# Side-chain swaps in a minibinder for a Rhodococcus DUF3558 protein

The target is a DUF3558 domain-containing protein from an unclassified Rhodococcus.

Target sequence: MSGTAEPVAMELFDPCTVIPDEAIRAAGADPATKDDSGPLNSDQWRYCTWTSASHFLGVQSTTRTMEEIRRNDTTVNADAVLIDQRTDAMTYQLDIASDRNCVVAFPWARGVITVLIDVKLSVVSENDPCAAAIASATALAPYLPN

Starting binder: MLDEYIKELKSKPTNEAKFKYGVKIYRAVRSDGLKHKLTKVMARKYGGEEADDKMIKVFIDILKEEANK

The two are predicted to dock like this:
């Protein structure tokens, strides 16, 4: 078994346990809808979701890098964005439904945190997914690691 | 109709081909609830992970559960 230097206290951010209900309300979603039921969660990837009347809100924590996400074949429309004092964030969309989703990604010491908005089919127009993603990411940013 | 989608998805030779067909299924779905369940599984791929056996199995299980309603 190969073991080299291990970073001390390097724990993956867990959005379902760390983000308080008040932050979720400020981000525009219903804290009572929190769902961490995912058989795919691991030490390298976590995902938590909440819902509102108009969209789904997802927060992903991954050990992948911003550059790996930029190179991913599903990533389209990547652009730099300023979220309060965080100058290294980006927005991007997922090619499978780029008219209804948008993501804000923040790098940090252990990888990337993403804030995904996926607009419900039942609500036509009036929902700019990137504007919603930026608003939600702005509300959540004080609770996300740097 | 979901039964036909599941049959065709299973027929694909690789997990990458299964994922690509899963995208077609996702686009055809008109239920916000079902789309959300599928997105939760597909999100791992969007975060840079490769489609693996477990991801594909969970995707199929979601479709099977919906087909039995």
């Amino acid at each position: 078994m190969s073991g080299t230097a291990e970073p001390v206290a390097m724990e993956l951010f867990d959005p379902c346990t760390v983000i308080p209900d008040e932050a979720i309300r400020a981000a525009g979603a219903d804290p009572a809808t929190k769902d961490d039921s995912g058989p795919l969660n691991s030490d390298q990837w976590r995902y938590c979701t909440w819902t509102s009347a108009s969209h789904f809100l997802g927060v992903q924590s991954t050990t992948r890098t911003m550059e790996e996400i930029r190179r991913n074949d599903t990533t389209v429309n990547a652009d730099a964005v300023l979220i309060d004092q965080r100058t290294d964030a980006m927005t991007y969309q997922l090619d499978i439904a780029s008219d209804r989703n948008c993501v804000v990604a923040f790098p940090w010491a252990r990888g990337v945190i993403t804030v995904l908005i996926d607009v419900k089919l039942s609500v036509v127009s009036e929902n700019d997914p990137c504007a919603a993603a930026i608003a939600s990411a702005t509300a959540l940013a004080p609770y996300l690691p740097n | 109709m979901l039964d036909e989608y599941i049959k065709e998805l299973k027929s694909k030779p690789t997990n990458e081909a299964k994922f690509k067909y899963g995208v077609k299924i996702y686009r055809a779905v008109r239920s916000d609830g079902l789309k959300h369940k599928l997105t939760k599984v597909m999100a791992r791929k969007y975060g840079g992970e490769e489609a693996d056996d477990k991801m594909i199995k969970v995707f199929i299980d979601i479709l099977k559960e919906e087909a039995n309603k």

Every structure and every change in binding described here is a prediction, not a measurement.

## Helix 3 and its neighbours

The first mutant, K40→Y in the binder's helix 3, ranks lower than the starting design, which remains the incumbent, the best design so far. The lysine forms a salt bridge with target D35 and lies against target Y47 and T49. Tyrosine keeps Y47 and reaches target W45 and L40, hydrogen bonding to the latter's backbone. These contacts apparently do not repay the loss of the salt bridge and of binder D32's packing against target F56 and L121.

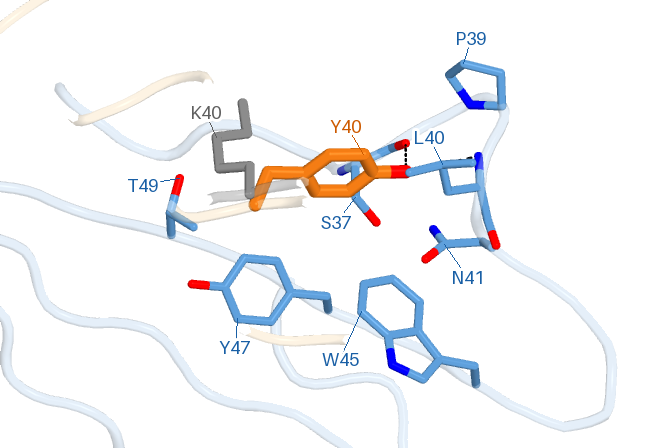
K40→Y, with the old side chain in gray, the new one in orange, and target residues including L40, W45 and Y47 in blue. Each close-up shows one of several predicted models, with close polar atoms joined by dashes; a bond that most other predictions lack is treated as absent in the text.

V23→Y + K45→Y, in helix 2 and the loop after helix 3, gives a predicted loss. Position 23 rests on target I96 with either side chain. Binder K45, however, has a salt bridge to target D73 and a backbone hydrogen bond to target N72, while its replacement only grazes that loop. The lost polar contacts are a plausible cause, though neither swap is tested alone.

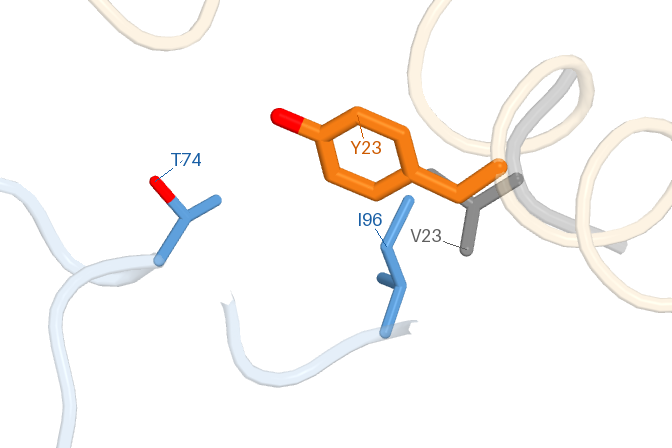
V23→Y beside target T74 and I96.

With A43→Q + R44→Y, both in helix 3, the prediction is essentially unchanged and the incumbent stays. Glutamine reaches beyond target Y47 to W45 and L116, and tyrosine covers target L40 and W45 as the arginine does. Elsewhere, binder M55 gains packing while binder V41 and K54 lose some, so the changes may cancel.

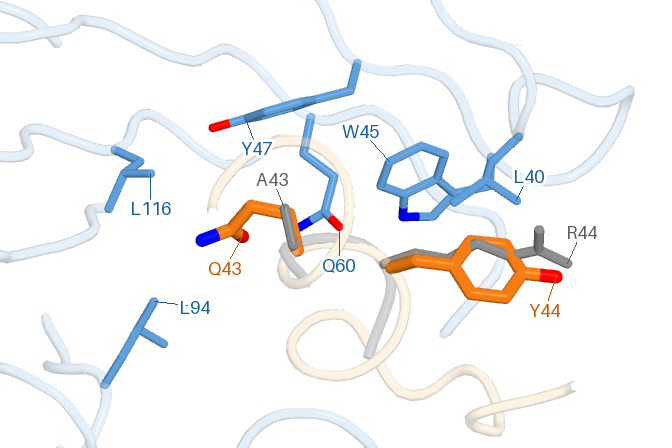
A43→Q + R44→Y among target L40, W45, Y47 and L116.

## Helix 4 and the loop before it

M55→E, in helix 4, ranks level with the incumbent and is not kept. Neither side chain does more than brush the target. The binder shifts, giving its H36 a hydrogen bond to target D118 but breaking the salt bridge from its K40 to target D35, which looks like an even trade.

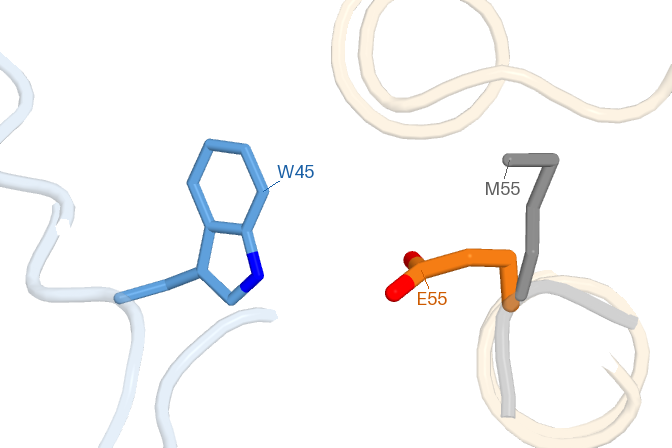
M55→E near target W45, with the old binder laid onto the new pose.

K54→R, one position earlier, leaves predicted affinity about where it is and is also set aside. The lysine lies against target P39 and L40 and hydrogen bonds to the backbone of P39. Arginine keeps the charge but only skims this loop, suggesting that the lysine's contacts contribute little.

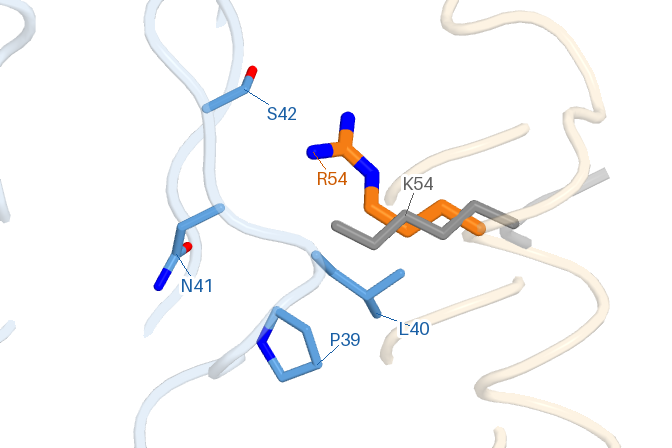
K54→R alongside target P39, L40, N41 and S42.

Y46→F, in the loop between helices 3 and 4, comes out ahead in the prediction and becomes the incumbent. Both rings sit against target T74, L94 and I96, and the backbone hydrogen bond to target N72 persists, so the contacts do not explain the gain. One possibility is that this largely nonpolar patch prefers a ring with no hydroxyl to strip of water.

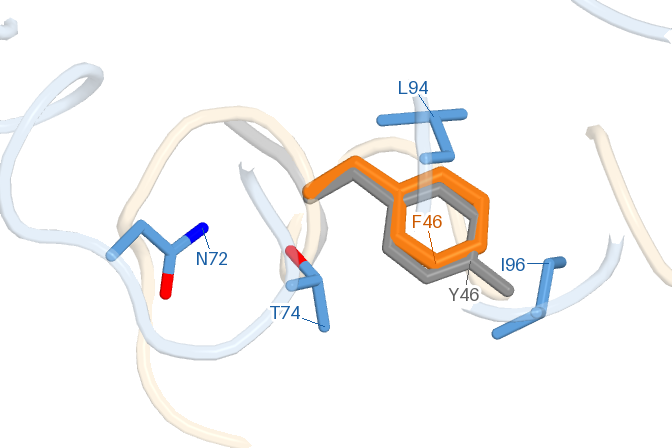
Y46→F with target N72, T74, L94 and I96.

K40→A + R44→K + F46→P, spanning helix 3 and the loop, produces a large predicted loss. Alanine cannot pair with target D35, and proline leaves the ring's patch to touch target R64. The pose moves, and helix 2 loses contacts with target D95 and I96. New hydrogen bonds, including one from binder K44 to target Q60, seem unable to compensate. Proline may also force the loop into an unsuitable shape.

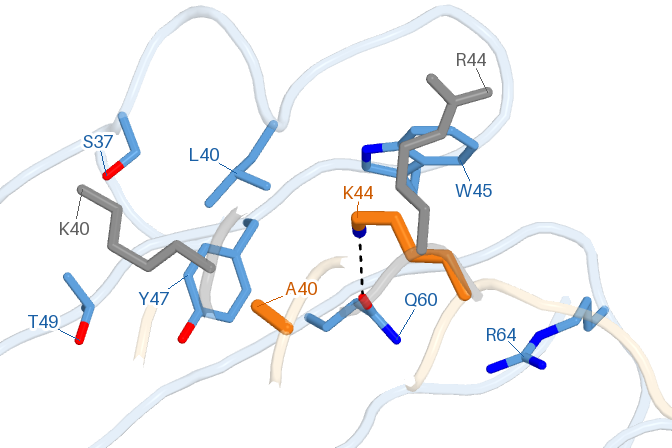
K40→A + R44→K amid target L40, W45, Y47 and Q60.

## Across helices 2, 3 and 4

Predicted affinity decreases sharply with Y26→D in helix 2. In the incumbent, the tyrosine leans on target I96 and hydrogen bonds to target R100. Aspartate might seem a natural partner for that arginine, but it makes no lasting contact, probably because it is too short. Binder R27 also loses its hydrogen bonds to the target backbone at D95 and I96. This single swap argues for a large, mostly nonpolar side chain at 26.

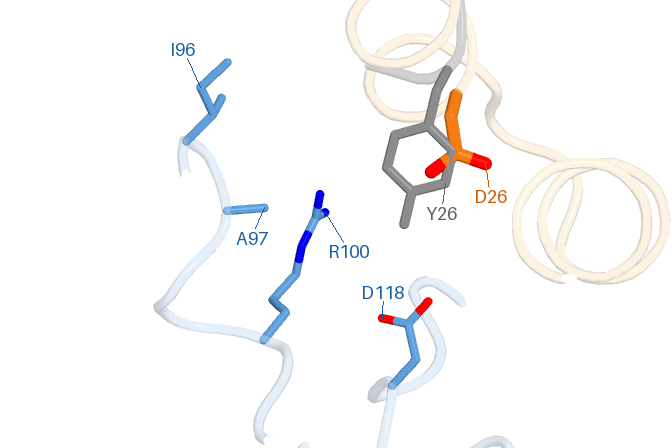
Y26→D near target I96, A97 and R100.

K40→R + R44→E + E49→D, in helices 3 and 4, comes out behind in the prediction. Although still positive, position 40 gives up the salt bridge to target D35 and lies against target Y47 and L116. Binder E44 hydrogen bonds to target Q60 but does not cover target W45, and position 49 loses what little contact it has. The binder shifts and its R27 lets go of the target backbone, leaving several possible causes.

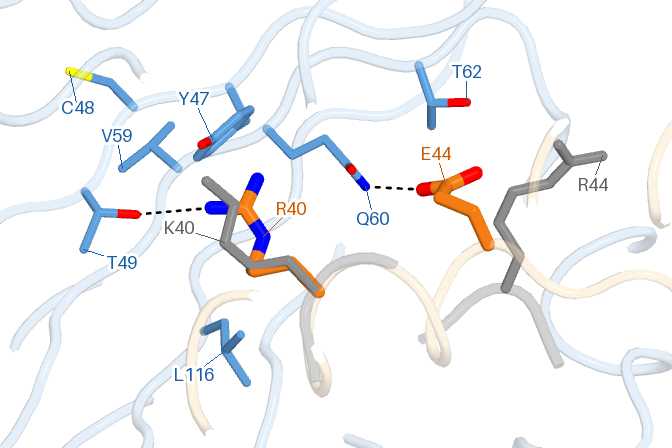
K40→R + R44→E with target Y47, Q60 and L116, the old binder overlaid on the new pose.

V23→I + K40→R + M55→W, one swap in each of these helices, ranks far lower. This time arginine preserves the lysine's contacts, salt bridge included, and tryptophan stays as marginal at target L40 as methionine. Isoleucine, despite its extra carbon, makes less contact with target I96, and binder R27 again loses its bonds to the target backbone. Helix 2 may be poorly seated, but the contacts explain so large a drop only in part.

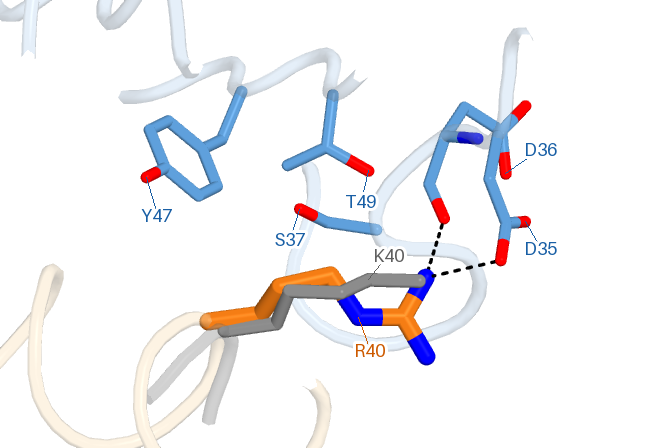
K40→R next to target D35, Y47 and T49.

I62→V, in helix 4, is a predicted loss. Neither residue holds a contact with the target, yet the salt bridge from binder K45 to target D73 disappears, as does the bond from binder R27 to the backbone of target D95. The effect is presumably indirect, perhaps through the binder's internal packing.

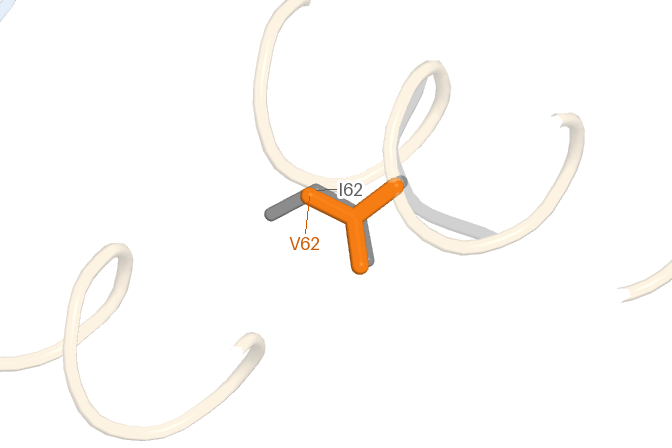
I62→V, with no target residue close enough to draw.

Predicted affinity increases with Y26→F + K40→Y, in helices 2 and 3, and both swaps join F46 in the incumbent. Binder F26 gives up the hydrogen bond to target R100 but nestles against I96, A97 and R100. Binder Y40 trades the salt bridge for packing with target L40, Y47, Q60 and L116. In the shifted pose, binder H36 hydrogen bonds to target D118 and binder E16 moves away from the like-charged target D73, although binder R27 loses its bonds to the target backbone.

K40→Y alone ranks lower in the starting design, so its value may depend on having phenylalanine at 26, at 46 or at both. Since Y26→F is not tested alone, the credit belongs to the pair.

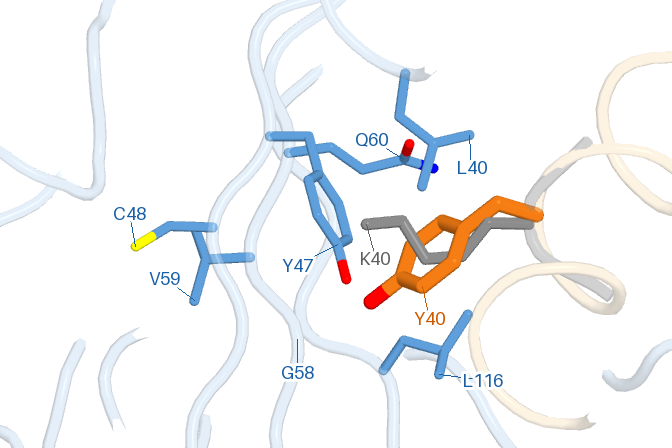
K40→Y among target L40, Y47, Q60 and L116, with the old binder superimposed on the new pose.

## The end of helix 3, its loop and helix 1

A43→I + R44→L + F46→I, where helix 3 runs into the loop, falls far behind in the prediction. In the incumbent's new pose, binder F46 sits among target W45, R64, E68, I69 and N72, and isoleucine retains only R64. Binder R44 lies along target L40 and W45 and hydrogen bonds to the L40 backbone and to target Q60, bonds that a leucine side chain cannot make. These losses probably outweigh the new packing of binder I43 against target Y92 and L94.

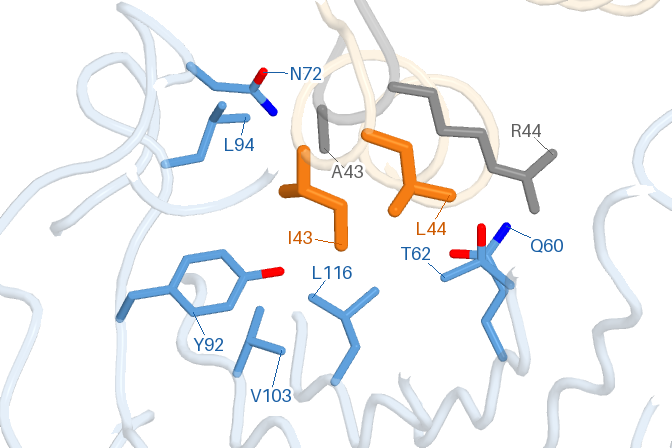
A43→I + R44→L with target Q60, T62, Y92 and L94.

Y5→F, in helix 1, ranks lower. Neither ring has a stable contact with the target, so the interface offers no explanation. The hydroxyl may matter within the binder itself.

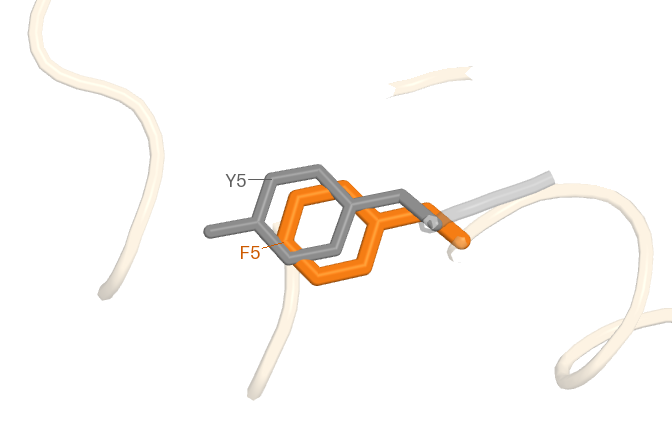
Y5→F, with no target residue near enough to be shown.

Y40→K + F46→Y + M55→Q, which restores two starting residues and alters helix 4, brings a large predicted loss. Lysine recovers the salt bridge to target D35 but leaves target L40, Q60 and L116. The ring at 46 returns to target T74, L94 and I96, and binder R44 loses its bond to target Q60. Binder F26 is still present, so it seems to need its aromatic partners, although a cost from M55→Q cannot be excluded.

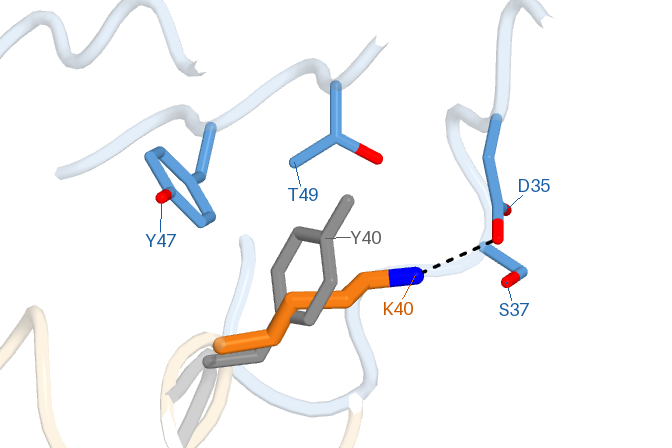
Y40→K beside target D35 and Y47, with the old binder laid onto the new pose.

With F26→I + R44→L + F46→I, in helix 2, helix 3 and the loop, predicted affinity decreases steeply. Binder I26 keeps target I96 but not A97 or R100, binder I46 reaches only target R64 and E68, and position 44 again loses its hydrogen bonds. Hydrophobicity alone appears insufficient, as branched side chains offer neither the broad face of a ring nor the polar tip of arginine.

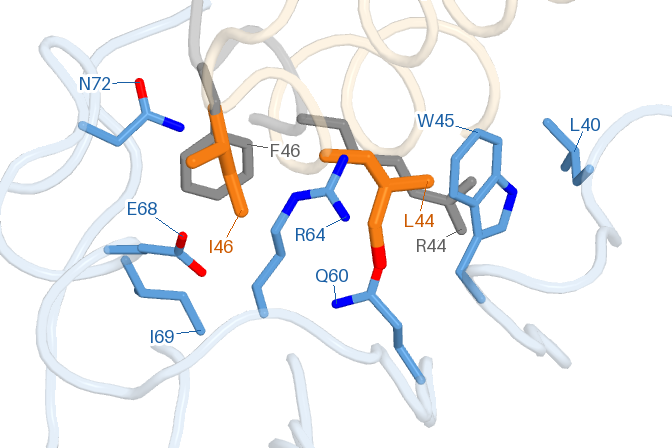
R44→L + F46→I among target W45, Q60, R64 and E68.

## The start of helix 3 and the edges of the interface

D3→K + F19→Y + G33→E, in helices 1, 2 and 3, yields a predicted gain, and all three swaps pass into the incumbent. Binder E33 settles against target F56, which glycine hardly reaches, while binder Y19 brushes target T74 and binder K3 has no lasting contact. Binder K37 adds a hydrogen bond to target S37, and binder K45 now rests on target T74. Replacing glycine may also steady helix 3, but no one swap can be credited.

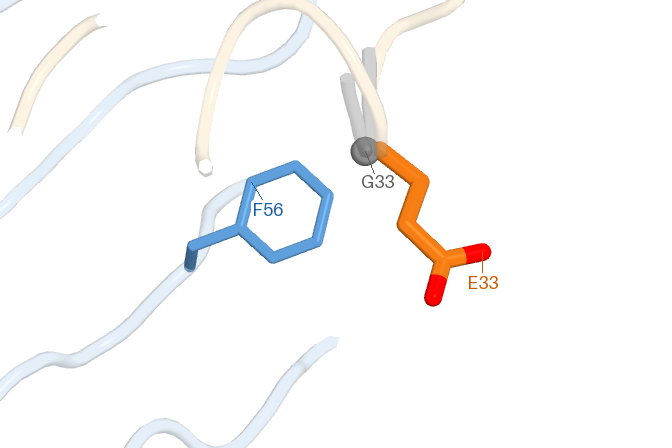
G33→E beside target F56.

Y5→F + V23→T + I62→V, in helices 1, 2 and 4, comes out behind in the prediction. The more polar threonine keeps only a faint contact with target I96. Binder I62 by now lies against target P39 and L40, which the shorter valine fails to hold, and position 5 remains off the interface. The result agrees with the earlier single swaps at 5 and 62, leaving the cost of threonine uncertain.

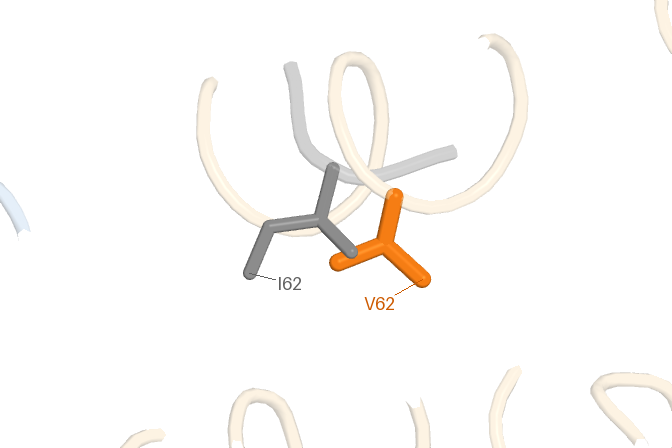
I62→V, with the old binder overlaid on the new pose and no target residue close enough to draw.

D32→E + H36→E + E65→L, in helices 3 and 4, ranks far lower. Binder H36 hydrogen bonds to target T49 and D118. Glutamate loses both bonds and puts a negative charge beside D118, which also loses its bond from binder T39. That mismatch is the likeliest cause, since binder E32 keeps the aspartate's contacts with target F56, K120 and L121, and binder L65 gains packing against target P39.

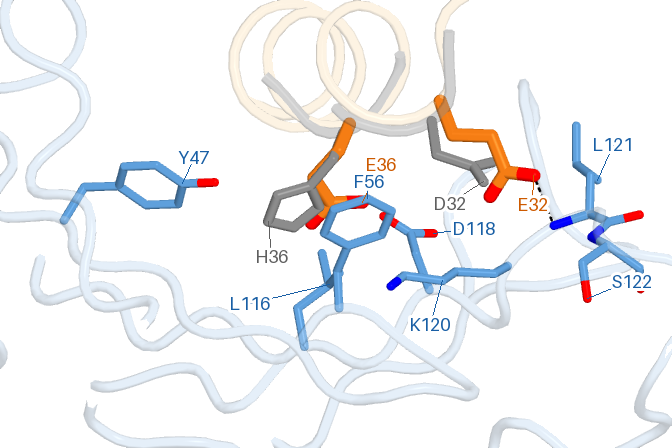
D32→E + H36→E with target F56, D118, K120 and L121.

## The whole interface

The best design overall carries D3→K + F19→Y + Y26→F + G33→E + K40→Y + Y46→F. It ranks far higher than the starting design, and its interface is predicted with confidence.

Final binder: MLKEYIKELKSKPTNEAKYKYGVKIFRAVRSDELKHKLTYVMARKFGGEEADDKMIKVFIDILKEEANK

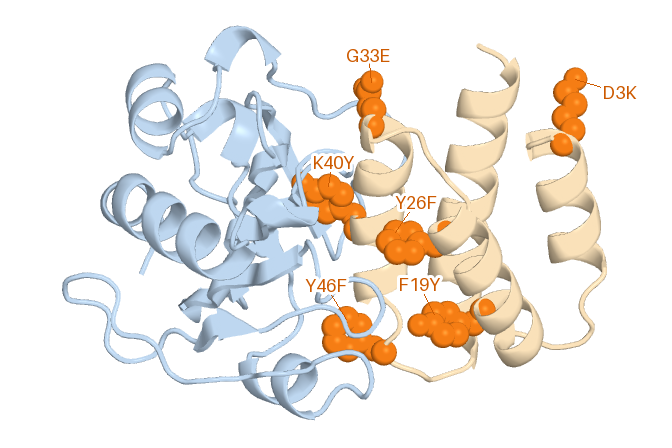
The final complex, with the target in pale blue, the binder in pale orange and the side chains that differ from the start as orange spheres.

The predictions favor three aromatic binder residues in combination: F26 against target I96 and A97, Y40 against target L40, Y47 and Q60, and F46 among target W45, R64, E68, I69 and N72. Tyrosine at 40 is favored only in the company of the other two.

Helix 3 supplies most of the polar contacts in the favored design. Binder H36 and T39 hydrogen bond to target D118, binder K37 pairs with target D35, and binder R44 bonds to target Q60 and the L40 backbone. Binder D32 and E33 cover target F56. At the edges, the predictions favor keeping the nonpolar binder V23 on target I96 and binder I62 on target P39 and L40, along with binder Y5 away from the interface. Positions 54 and 55 are indifferent to the single swaps tried.

On the evidence of single swaps, the things to avoid are aspartate at 26, valine at 62 and phenylalanine at 5. The combined swaps argue, less directly, against an acid at 36 facing target D118, leucine at 44, and isoleucine or proline in place of the ring at 46.